Target, a DUF1617 family protein from Lactobacillales: MTQITIETKQKMIYFYQLISAVKARGRQSRAITKFGKLLTEKLGELQEDEKELIARFFEVTEDGNAKKDDEGNLVLLDDAILEDYDAEWDDLHAESVVIDLTEYHPYLTHLISGLLDWNQELSGADAVIYDELLDQLEEIGTEDAE
Starting binder: MSKQDLKNRFQDALAEYRQAFSQFWEVIRNNDDDDDDDNEKARSLQIKMTRAEYEMKELRRELKKA

Here is the predicted structure of the unmutated complex.
């Protein structure tokens, strides 16, 4: 299966941040941009998941965000319990994200080379995200070379 | 700090997080050309998201103690 797994939905924003920071040209730049679009699609899904969860516990506006009353407080629905909301929020963000790379496969080599050629010192947290991404991408590339 | 005060602050942080995320996503979904102004705006919103998310986690930890 040609895919990568982001361990938790909470990590998606950091993978996007990493990809958006990469400097590349030509085919590498195109591969990075297209990968960023895959991440953007998953972030859009998270947006909808959060709106759906919020709507089960709070009164919402037309755009799906929690309403504020005249004092600036969010309005819990009848029988809604904030602690239950918080637990479900944690469960949502702990879910894994699978990114299918089947259609992306022609760009895979260029993405890997773009990440390897990127001459940027990374801090500890960014370095962990970089290593997690690159390890999974290279494992797919090795399987394809068989 | 009272339990009600912690709940109010948690709700404020949640609202801030959601507003920043909604704005962030609108920016990145339309950023096909890697525009510098859009990239700077997205980064600013991501920072706001991260700060609000951190505050939510800290307030949740405090709520569990109460």
């Amino acid at each position: 299966m040609t895919q990568i797994t982001i361990e938790t939905k909470q990590k998606m924003i950091y993978f996007y941040q990493l990809i958006s920071a990469v400097k590349a040209r030509g085919r590498q730049s195109r591969a990075i941009t297209k990968f960023g679009k895959l991440l953007t699609e998953k972030l859009g899904e998270l947006q909808e998941d959060e709106k759906e969860l919020i709507a089960r516990f709070f009164e919402v506006t037309e755009d799906g965000n929690a309403k504020k009353d005249d004092e600036g407080n969010l309005v819990l629905l009848d029988d809604a319990i904030l602690e239950d909301y918080d637990a479900e929020w944690d469960d949502l963000h702990a879910e894994s994200v699978v990114i299918d790379l089947t259609e992306y496969h022609p760009y895979l080599t260029h993405l890997i080379s773009g990440l390897l050629d990127w001459n940027q010192e990374l801090s500890g947290a960014d370095a962990v995200i970089y290593d997690e991404l690159l390890d999974q991408l290279e494992e797919i590339g090795t399987e394809d070379a068989e | 700090m009272s339990k009600q005060d912690l709940k109010n602050r948690f709700q404020d942080a949640l609202a801030e997080y959601r507003q920043a995320f909604s704005q962030f996503w609108e920016v990145i979904r339309n950023n096909d050309d890697d525009d510098d102004d859009d990239n700077e705006k997205a980064r600013s919103l991501q920072i706001k998201m991260t700060r609000a998310e951190y505050e939510m986690k800290e307030l949740r930890r405090e709520l569990k103690k109460a």
Every structure and every binding effect described here was inferred by computation, not observed in an experiment.

With Phe21Leu made in the starting design, the first current lead, the binder's predicted affinity slipped by a large margin. Phe21 sits on the binder's first helix, where its ring lay against the target's Leu46, Gln47 and Glu50 while its backbone hydrogen-bonded to Gln47. The model found no reliable placement for the mutant, so no new contacts can be read. Leucine is also greasy but lacks the flat aromatic ring, which may be what this patch rewards. The starting design remained the current lead.

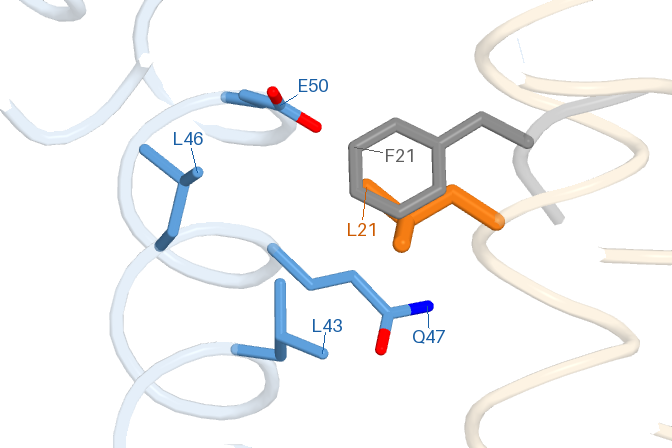
Close-up of Phe21Leu with the target's Leu43, Leu46, Gln47 and Glu50; the old side chain is gray, the new one orange and the target's residues blue. Only one of the repeated predictions is pictured each time, with dashes for its possible hydrogen bonds; a bond that most other predictions lack is treated as absent in the text.

Under the Lys7Met + Gln11Ile + Ile28Met mutant, interaction with the target was predicted to be strongly disfavoured. All three positions are on helix 1. In the current lead, Lys7 rested on the target's Leu82, Gln11 on Leu74, and Ile28 on Tyr16 and Thr40. The mutant had no dependable pose to show what replaced those contacts. The swaps came together, so the loss can't be pinned on any one of them. The starting design was kept.

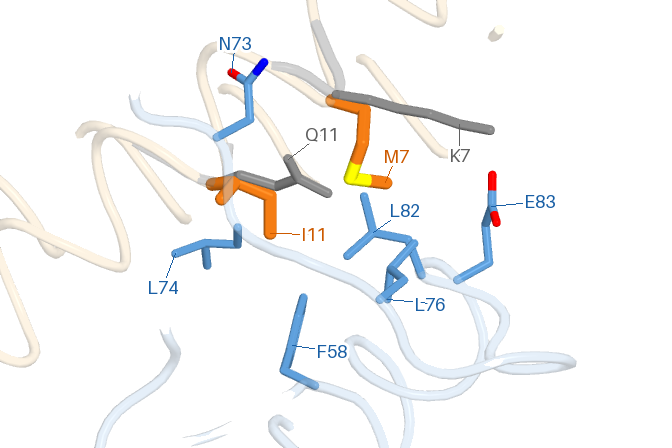
Close-up of Gln11Ile and Lys7Met, with the mutant laid onto the earlier design's pose, near the target's Phe58, Asn73, Leu74, Leu76, Leu82 and Glu83.

The next mutant carried Arg29Leu on the binder; its predicted affinity was much decreased relative to the current lead. Arg29, near the end of helix 1, had only grazed the target's Thr40, and the mutant's pose was too uncertain to interpret. The swap removes a positive charge, but so slight a contact doesn't explain so large a drop. The lead did not change.

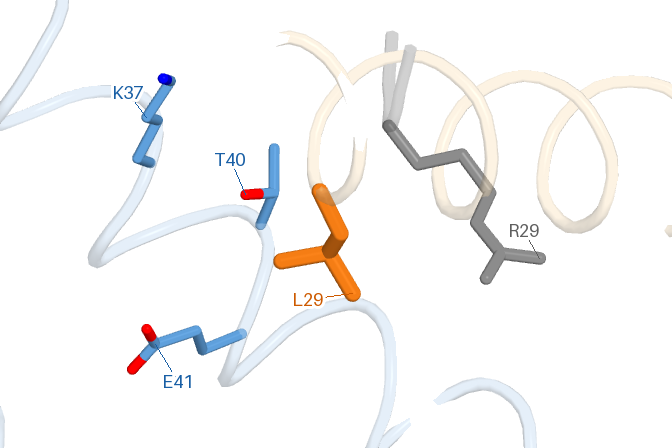
Close-up of Arg29Leu with the target's Lys37, Thr40 and Glu41.

Gln46His was predicted to render the binder more potent at binding the target than the current lead. Residue 46 is on helix 2. Glutamine had packed against the target's Ile13 and Gln17 and hydrogen-bonded to Gln17; histidine gave up that bond and lay against Ile13 and Tyr14. Elsewhere, the binder's Arg18 lost a hydrogen bond to the target's Asn65. Histidine's aromatic ring may simply suit Ile13 and Tyr14 better than glutamine's amide did. This mutant became the current lead, so His46 was carried forward.

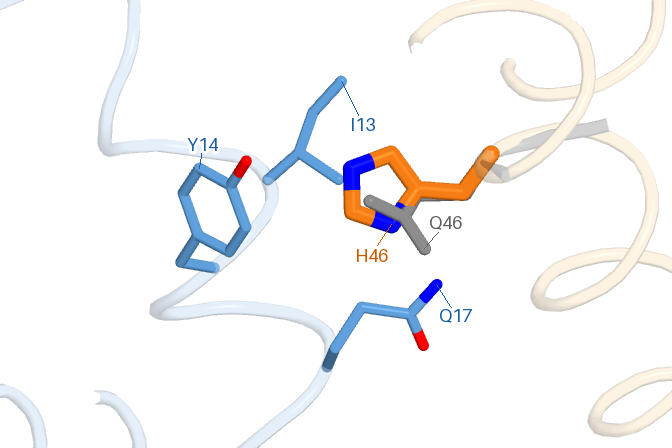
Close-up of Gln46His with the target's Ile13, Tyr14 and Gln17.

Ile28Leu vs. the current lead: much weaker, by prediction. Ile28 is on helix 1, where it packed on the target's Tyr16 and Thr40. The mutant gave no trustworthy pose. Leucine has the same size and greasiness as isoleucine but branches at a different point, so the site may be sensitive to side-chain shape. The swap was dropped.

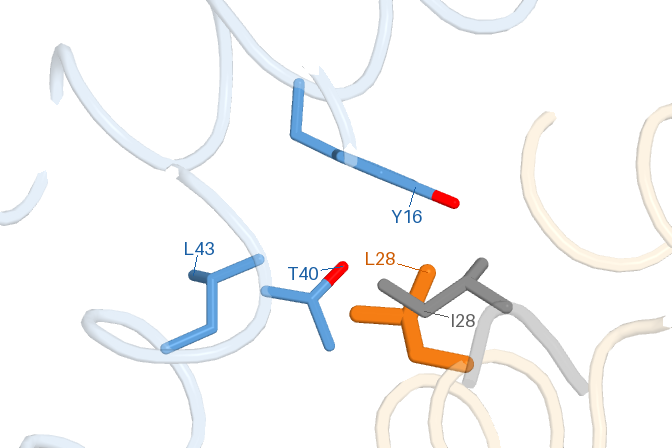
Close-up of Ile28Leu with the target's Tyr16, Thr40 and Leu43.

Where Asp12Gly + Phe24Leu + Ile28Thr were made, the binder's modelled affinity slipped a long way. All three residues are on helix 1. Asp12 had formed a salt bridge with the target's Lys68, Phe24 had packed on Ile13, and Ile28 had covered Tyr16 and Thr40. Glycine cannot keep the charge pairing, and the other two swaps trim nonpolar bulk, but the placement was too unsure to show how the interface changed. The shares of the three swaps can't be separated here. The Gln46His design stayed in front.

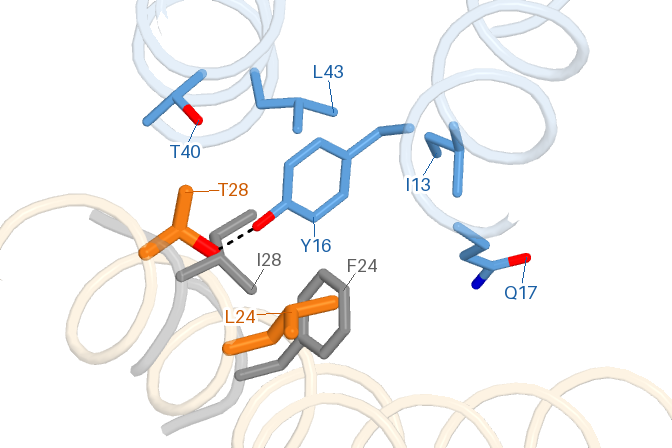
Close-up of Ile28Thr and Phe24Leu with the target's Ile13, Tyr16, Gln17, Thr40 and Leu43.

Under the Arg18Lys + Phe24Leu + Met49Leu mutant, interaction with the target was expected to be heavily disfavoured. On helix 1, Arg18 had paired with the target's Glu50 and packed on Ile54, and Phe24 had rested on Ile13. Met49, on helix 2, touched Ile13 as well. Lysine keeps the positive charge and leucine stays nonpolar, so these are conservative swaps, yet no firm pose emerged. The result doesn't say which of them mattered. None was carried forward.

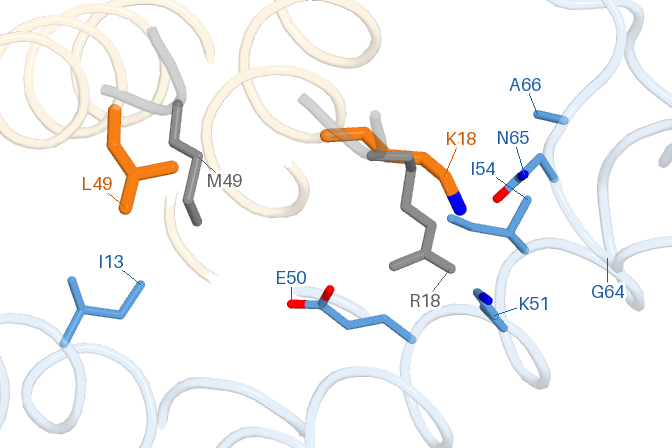
Close-up of Arg18Lys and Met49Leu with the target's Ile13, Glu50, Lys51, Ile54, Gly64, Asn65 and Ala66.

Another mutant combined Asn8Arg + Met56Ile + Lys64Ser on the binder; predicted affinity was about matched to the current lead. On helix 1, Asn8 had hardly met the target's Asn73, whereas Arg8 hydrogen-bonded to the backbone of Glu71. On helix 2, Met56 had packed on Trp89, but Ile56 made only slight contact with Asp86, and Ser64 lost the salt bridge that Lys64 had formed with Asp86. The binder's Lys7 gained a salt bridge with Glu83, while its Tyr17 lost its contacts with Glu50. Gains and losses may roughly have cancelled. With no clear advantage, the mutant was not adopted.

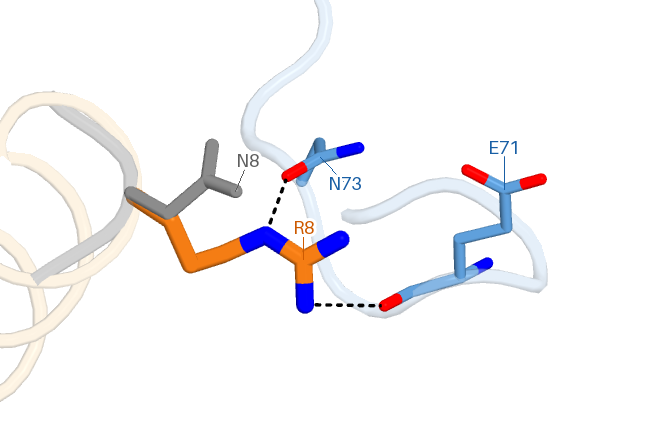
Close-up of Asn8Arg, with the old binder laid onto the new pose, near the target's Glu71 and Asn73.

Phe24Trp was predicted to render the binder far less potent at binding the target than the current lead. This helix 1 phenylalanine packed on the target's Ile13. Tryptophan is also aromatic, but larger, and the model could not place the mutant with confidence. The extra bulk may be more than this spot accepts. Phe24 was retained.

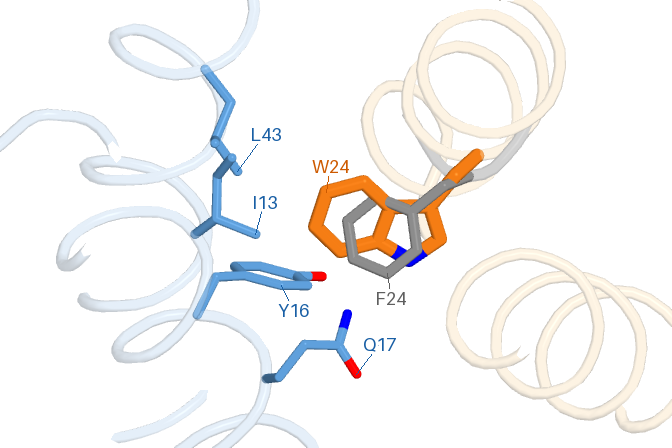
Close-up of Phe24Trp with the target's Ile13, Tyr16, Gln17 and Leu43.

Phe21His vs. the current lead: far weaker, as modelled. In this lead, Phe21 lay against the target's Leu43, Leu46, Gln47 and Glu50. The mutant's pose was again unreliable. Histidine is aromatic but smaller and more polar, which may suit the leucines poorly. Taken with the earlier leucine swap, this suggests that the site favors a ring that is also nonpolar. Phe21 stayed.

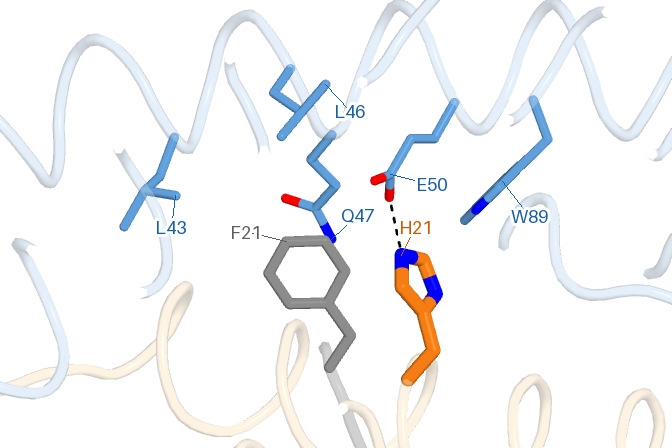
Close-up of Phe21His with the target's Leu43, Leu46, Gln47, Glu50 and Trp89.

Where Ala42Glu was made, the binder's predicted affinity slipped markedly. Ala42, on helix 2, had scarcely met the target's Gln17, and Glu42 touched Tyr16 and Gln17 just as lightly. The binder's His46 gained hydrogen bonds to Gln10 and Gln17, while Gln11 lost its hydrogen bond to the backbone of Leu74 and Asp32 its salt bridge with Lys37. These mixed changes don't account for so large a penalty. Ala42 was kept.

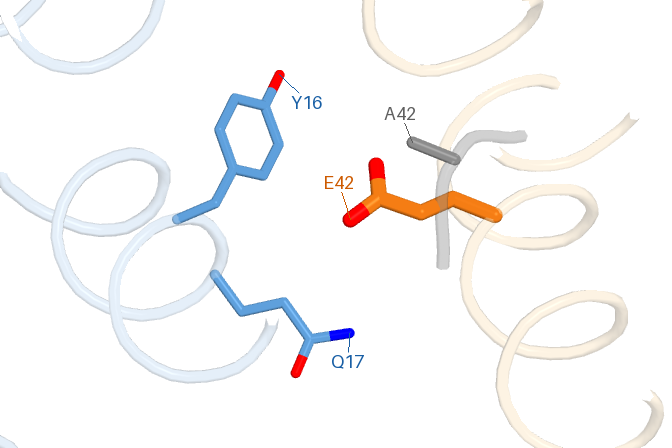
Close-up of Ala42Glu with the target's Tyr16 and Gln17.

Under the Phe24Leu mutant, this time with no other swap, interaction with the target was again predicted to be strongly disfavoured. Phe24's packing on the target's Ile13 was the contact at stake, and no solid pose replaced it. Leucine is smaller and has no ring, just as tryptophan was too large, so phenylalanine's size and aromaticity may both count. This swap alone was enough for a large predicted loss, so it could have driven both earlier combinations that contained it, though their other swaps aren't cleared. The lead was unchanged.

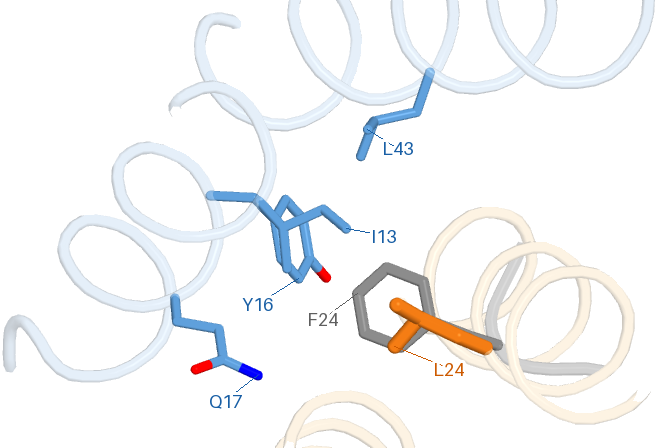
Close-up of Phe24Leu with the target's Ile13, Tyr16, Gln17 and Leu43.

The Glu53Pro mutant followed; its computed affinity was greatly decreased relative to the current lead. Glu53, on helix 2, had only brushed the target's Gln10, while Pro53 packed on Trp89. The binder's Ser22 also gained hydrogen bonds to Gln47 and Asn65, though Trp25 lost its bond to the backbone of Thr40. The contacts alone don't explain the drop. Proline tends to disrupt helices, so the cost may lie in the binder's own fold. The swap was not retained.

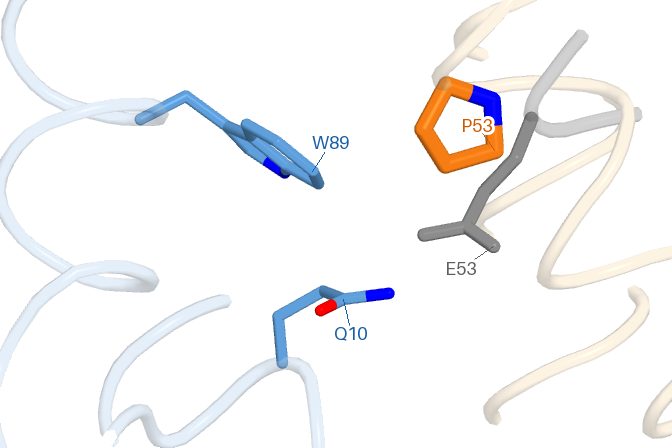
Close-up of Glu53Pro with the target's Gln10 and Trp89.

Arg60Met was predicted to render the binder more potent at binding the target than the current lead. On helix 2, Arg60 had packed on the target's Asp86 and formed salt bridges with Asp86 and Asp90. Met60 gave those up and lay against Leu82, Glu83 and Asp86. The binder's Lys57 picked up a salt bridge with Asp86, and His46 a hydrogen bond to Gln17. Methionine's nonpolar chain may suit Leu82, while Lys57 still offers Asp86 a positive partner. This mutant became the current lead, now with His46 and Met60.

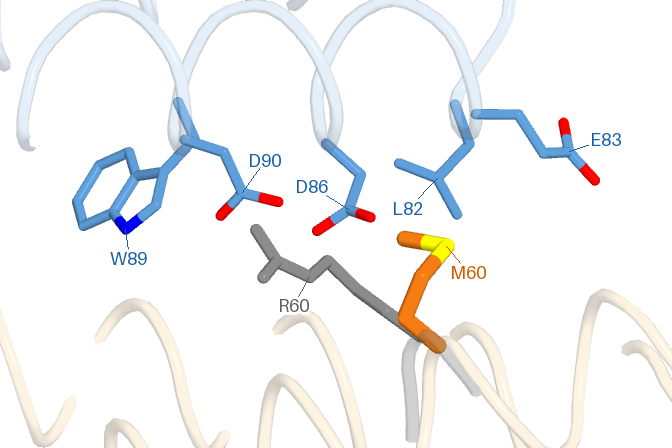
Close-up of Arg60Met with the target's Leu82, Glu83, Asp86, Trp89 and Asp90.

Gln11Tyr vs. the current lead: about equivalent, by prediction. On helix 1, Gln11 had packed on the target's Leu74 and hydrogen-bonded to its backbone. Tyr11 lost that bond but packed on Phe58, Asn73 and Leu74. The broader aromatic contact may have offset the missing hydrogen bond. Gln11 was left in place.

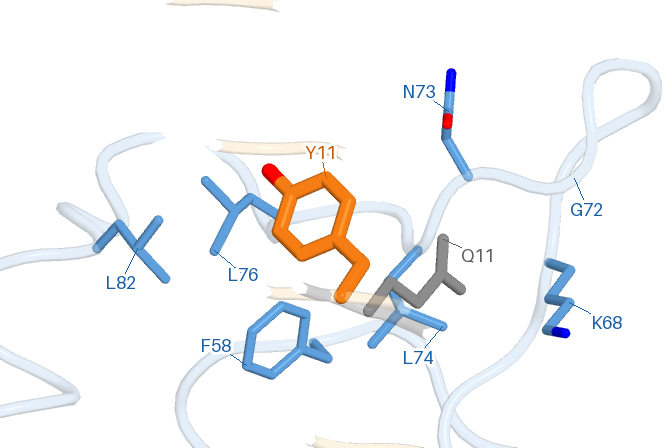
Close-up of Gln11Tyr with the target's Phe58, Lys68, Gly72, Asn73, Leu74, Leu76 and Leu82.

Where Gln11Phe + Trp25Met + Glu53Phe were made, the binder's predicted affinity climbed. On helix 1, Phe11 replaced glutamine's bond to the backbone of Leu74 with packing on the target's Ala66, Lys67, Lys68 and Leu74. Met25 lost tryptophan's hydrogen bond to the backbone of Thr40 and its contacts with Gly44 and Gln47, but still covered Thr40 and Leu43. On helix 2, Glu53 had just skimmed Trp89, whereas Phe53 packed on both Trp89 and His93. The two new aromatic contacts may have outweighed what residue 25 gave up, but the swaps were never separated. All three were carried forward.

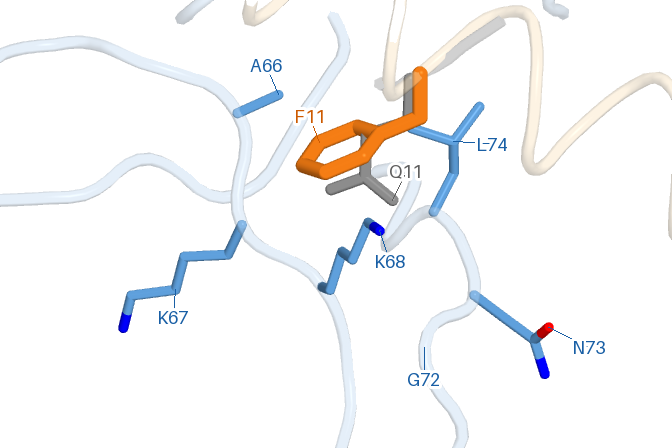
Close-up of Gln11Phe with the target's Ala66, Lys67, Lys68, Gly72, Asn73 and Leu74.

That triple mutant was the best design overall. It combines Gln46His, Arg60Met, Gln11Phe, Trp25Met and Glu53Phe, and was predicted to bind far better than the starting design.

Final binder: MSKQDLKNRFFDALAEYRQAFSQFMEVIRNNDDDDDDDNEKARSLHIKMTRAFYEMKELMRELKKA

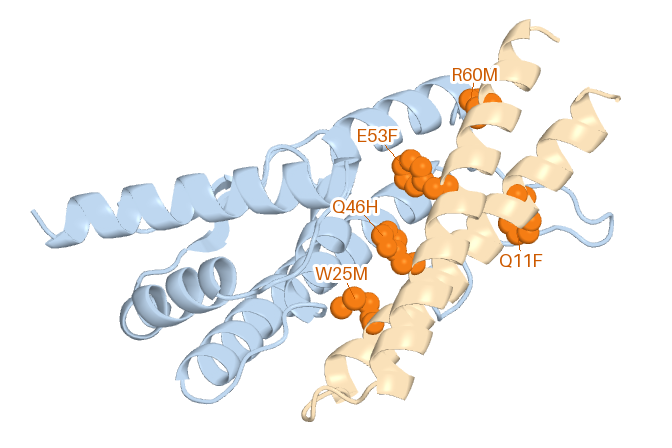
The whole final complex, with the target pale blue, the binder pale orange, and the side chains that differ from the start shown as orange spheres.

For this target, the predictions favor a largely nonpolar stripe along helix 1, with aromatic rings at two key points. Phenylalanine is preferred at binder position 21, against the target's Leu43, Leu46 and Gln47, since leucine and histidine each did much worse alone. It is also preferred at 24, against Ile13 and Tyr16, where leucine and tryptophan both failed. Position 28, facing Tyr16 and Thr40, favors isoleucine over leucine; methionine and threonine were tried there only in losing combinations.

On helix 2, the predictions favor histidine over glutamine at 46, near Ile13, Tyr14 and Gln17, and methionine over arginine at 60, beside Leu82 and Asp86. Phenylalanine at 11 and 53 and methionine at 25 look promising together, but their separate worth is unknown; tyrosine at 11 was merely neutral.

Charge still has a place at the edges: in the final model, Arg18 pairs with the target's Glu50, Asp12 with Lys68, and Lys64 with Asp86. The last may be dispensable, because a combination that lost it held level. The predictions advise against proline at 53, glutamate at 42 and leucine at 29, although the contacts leave the last two unexplained.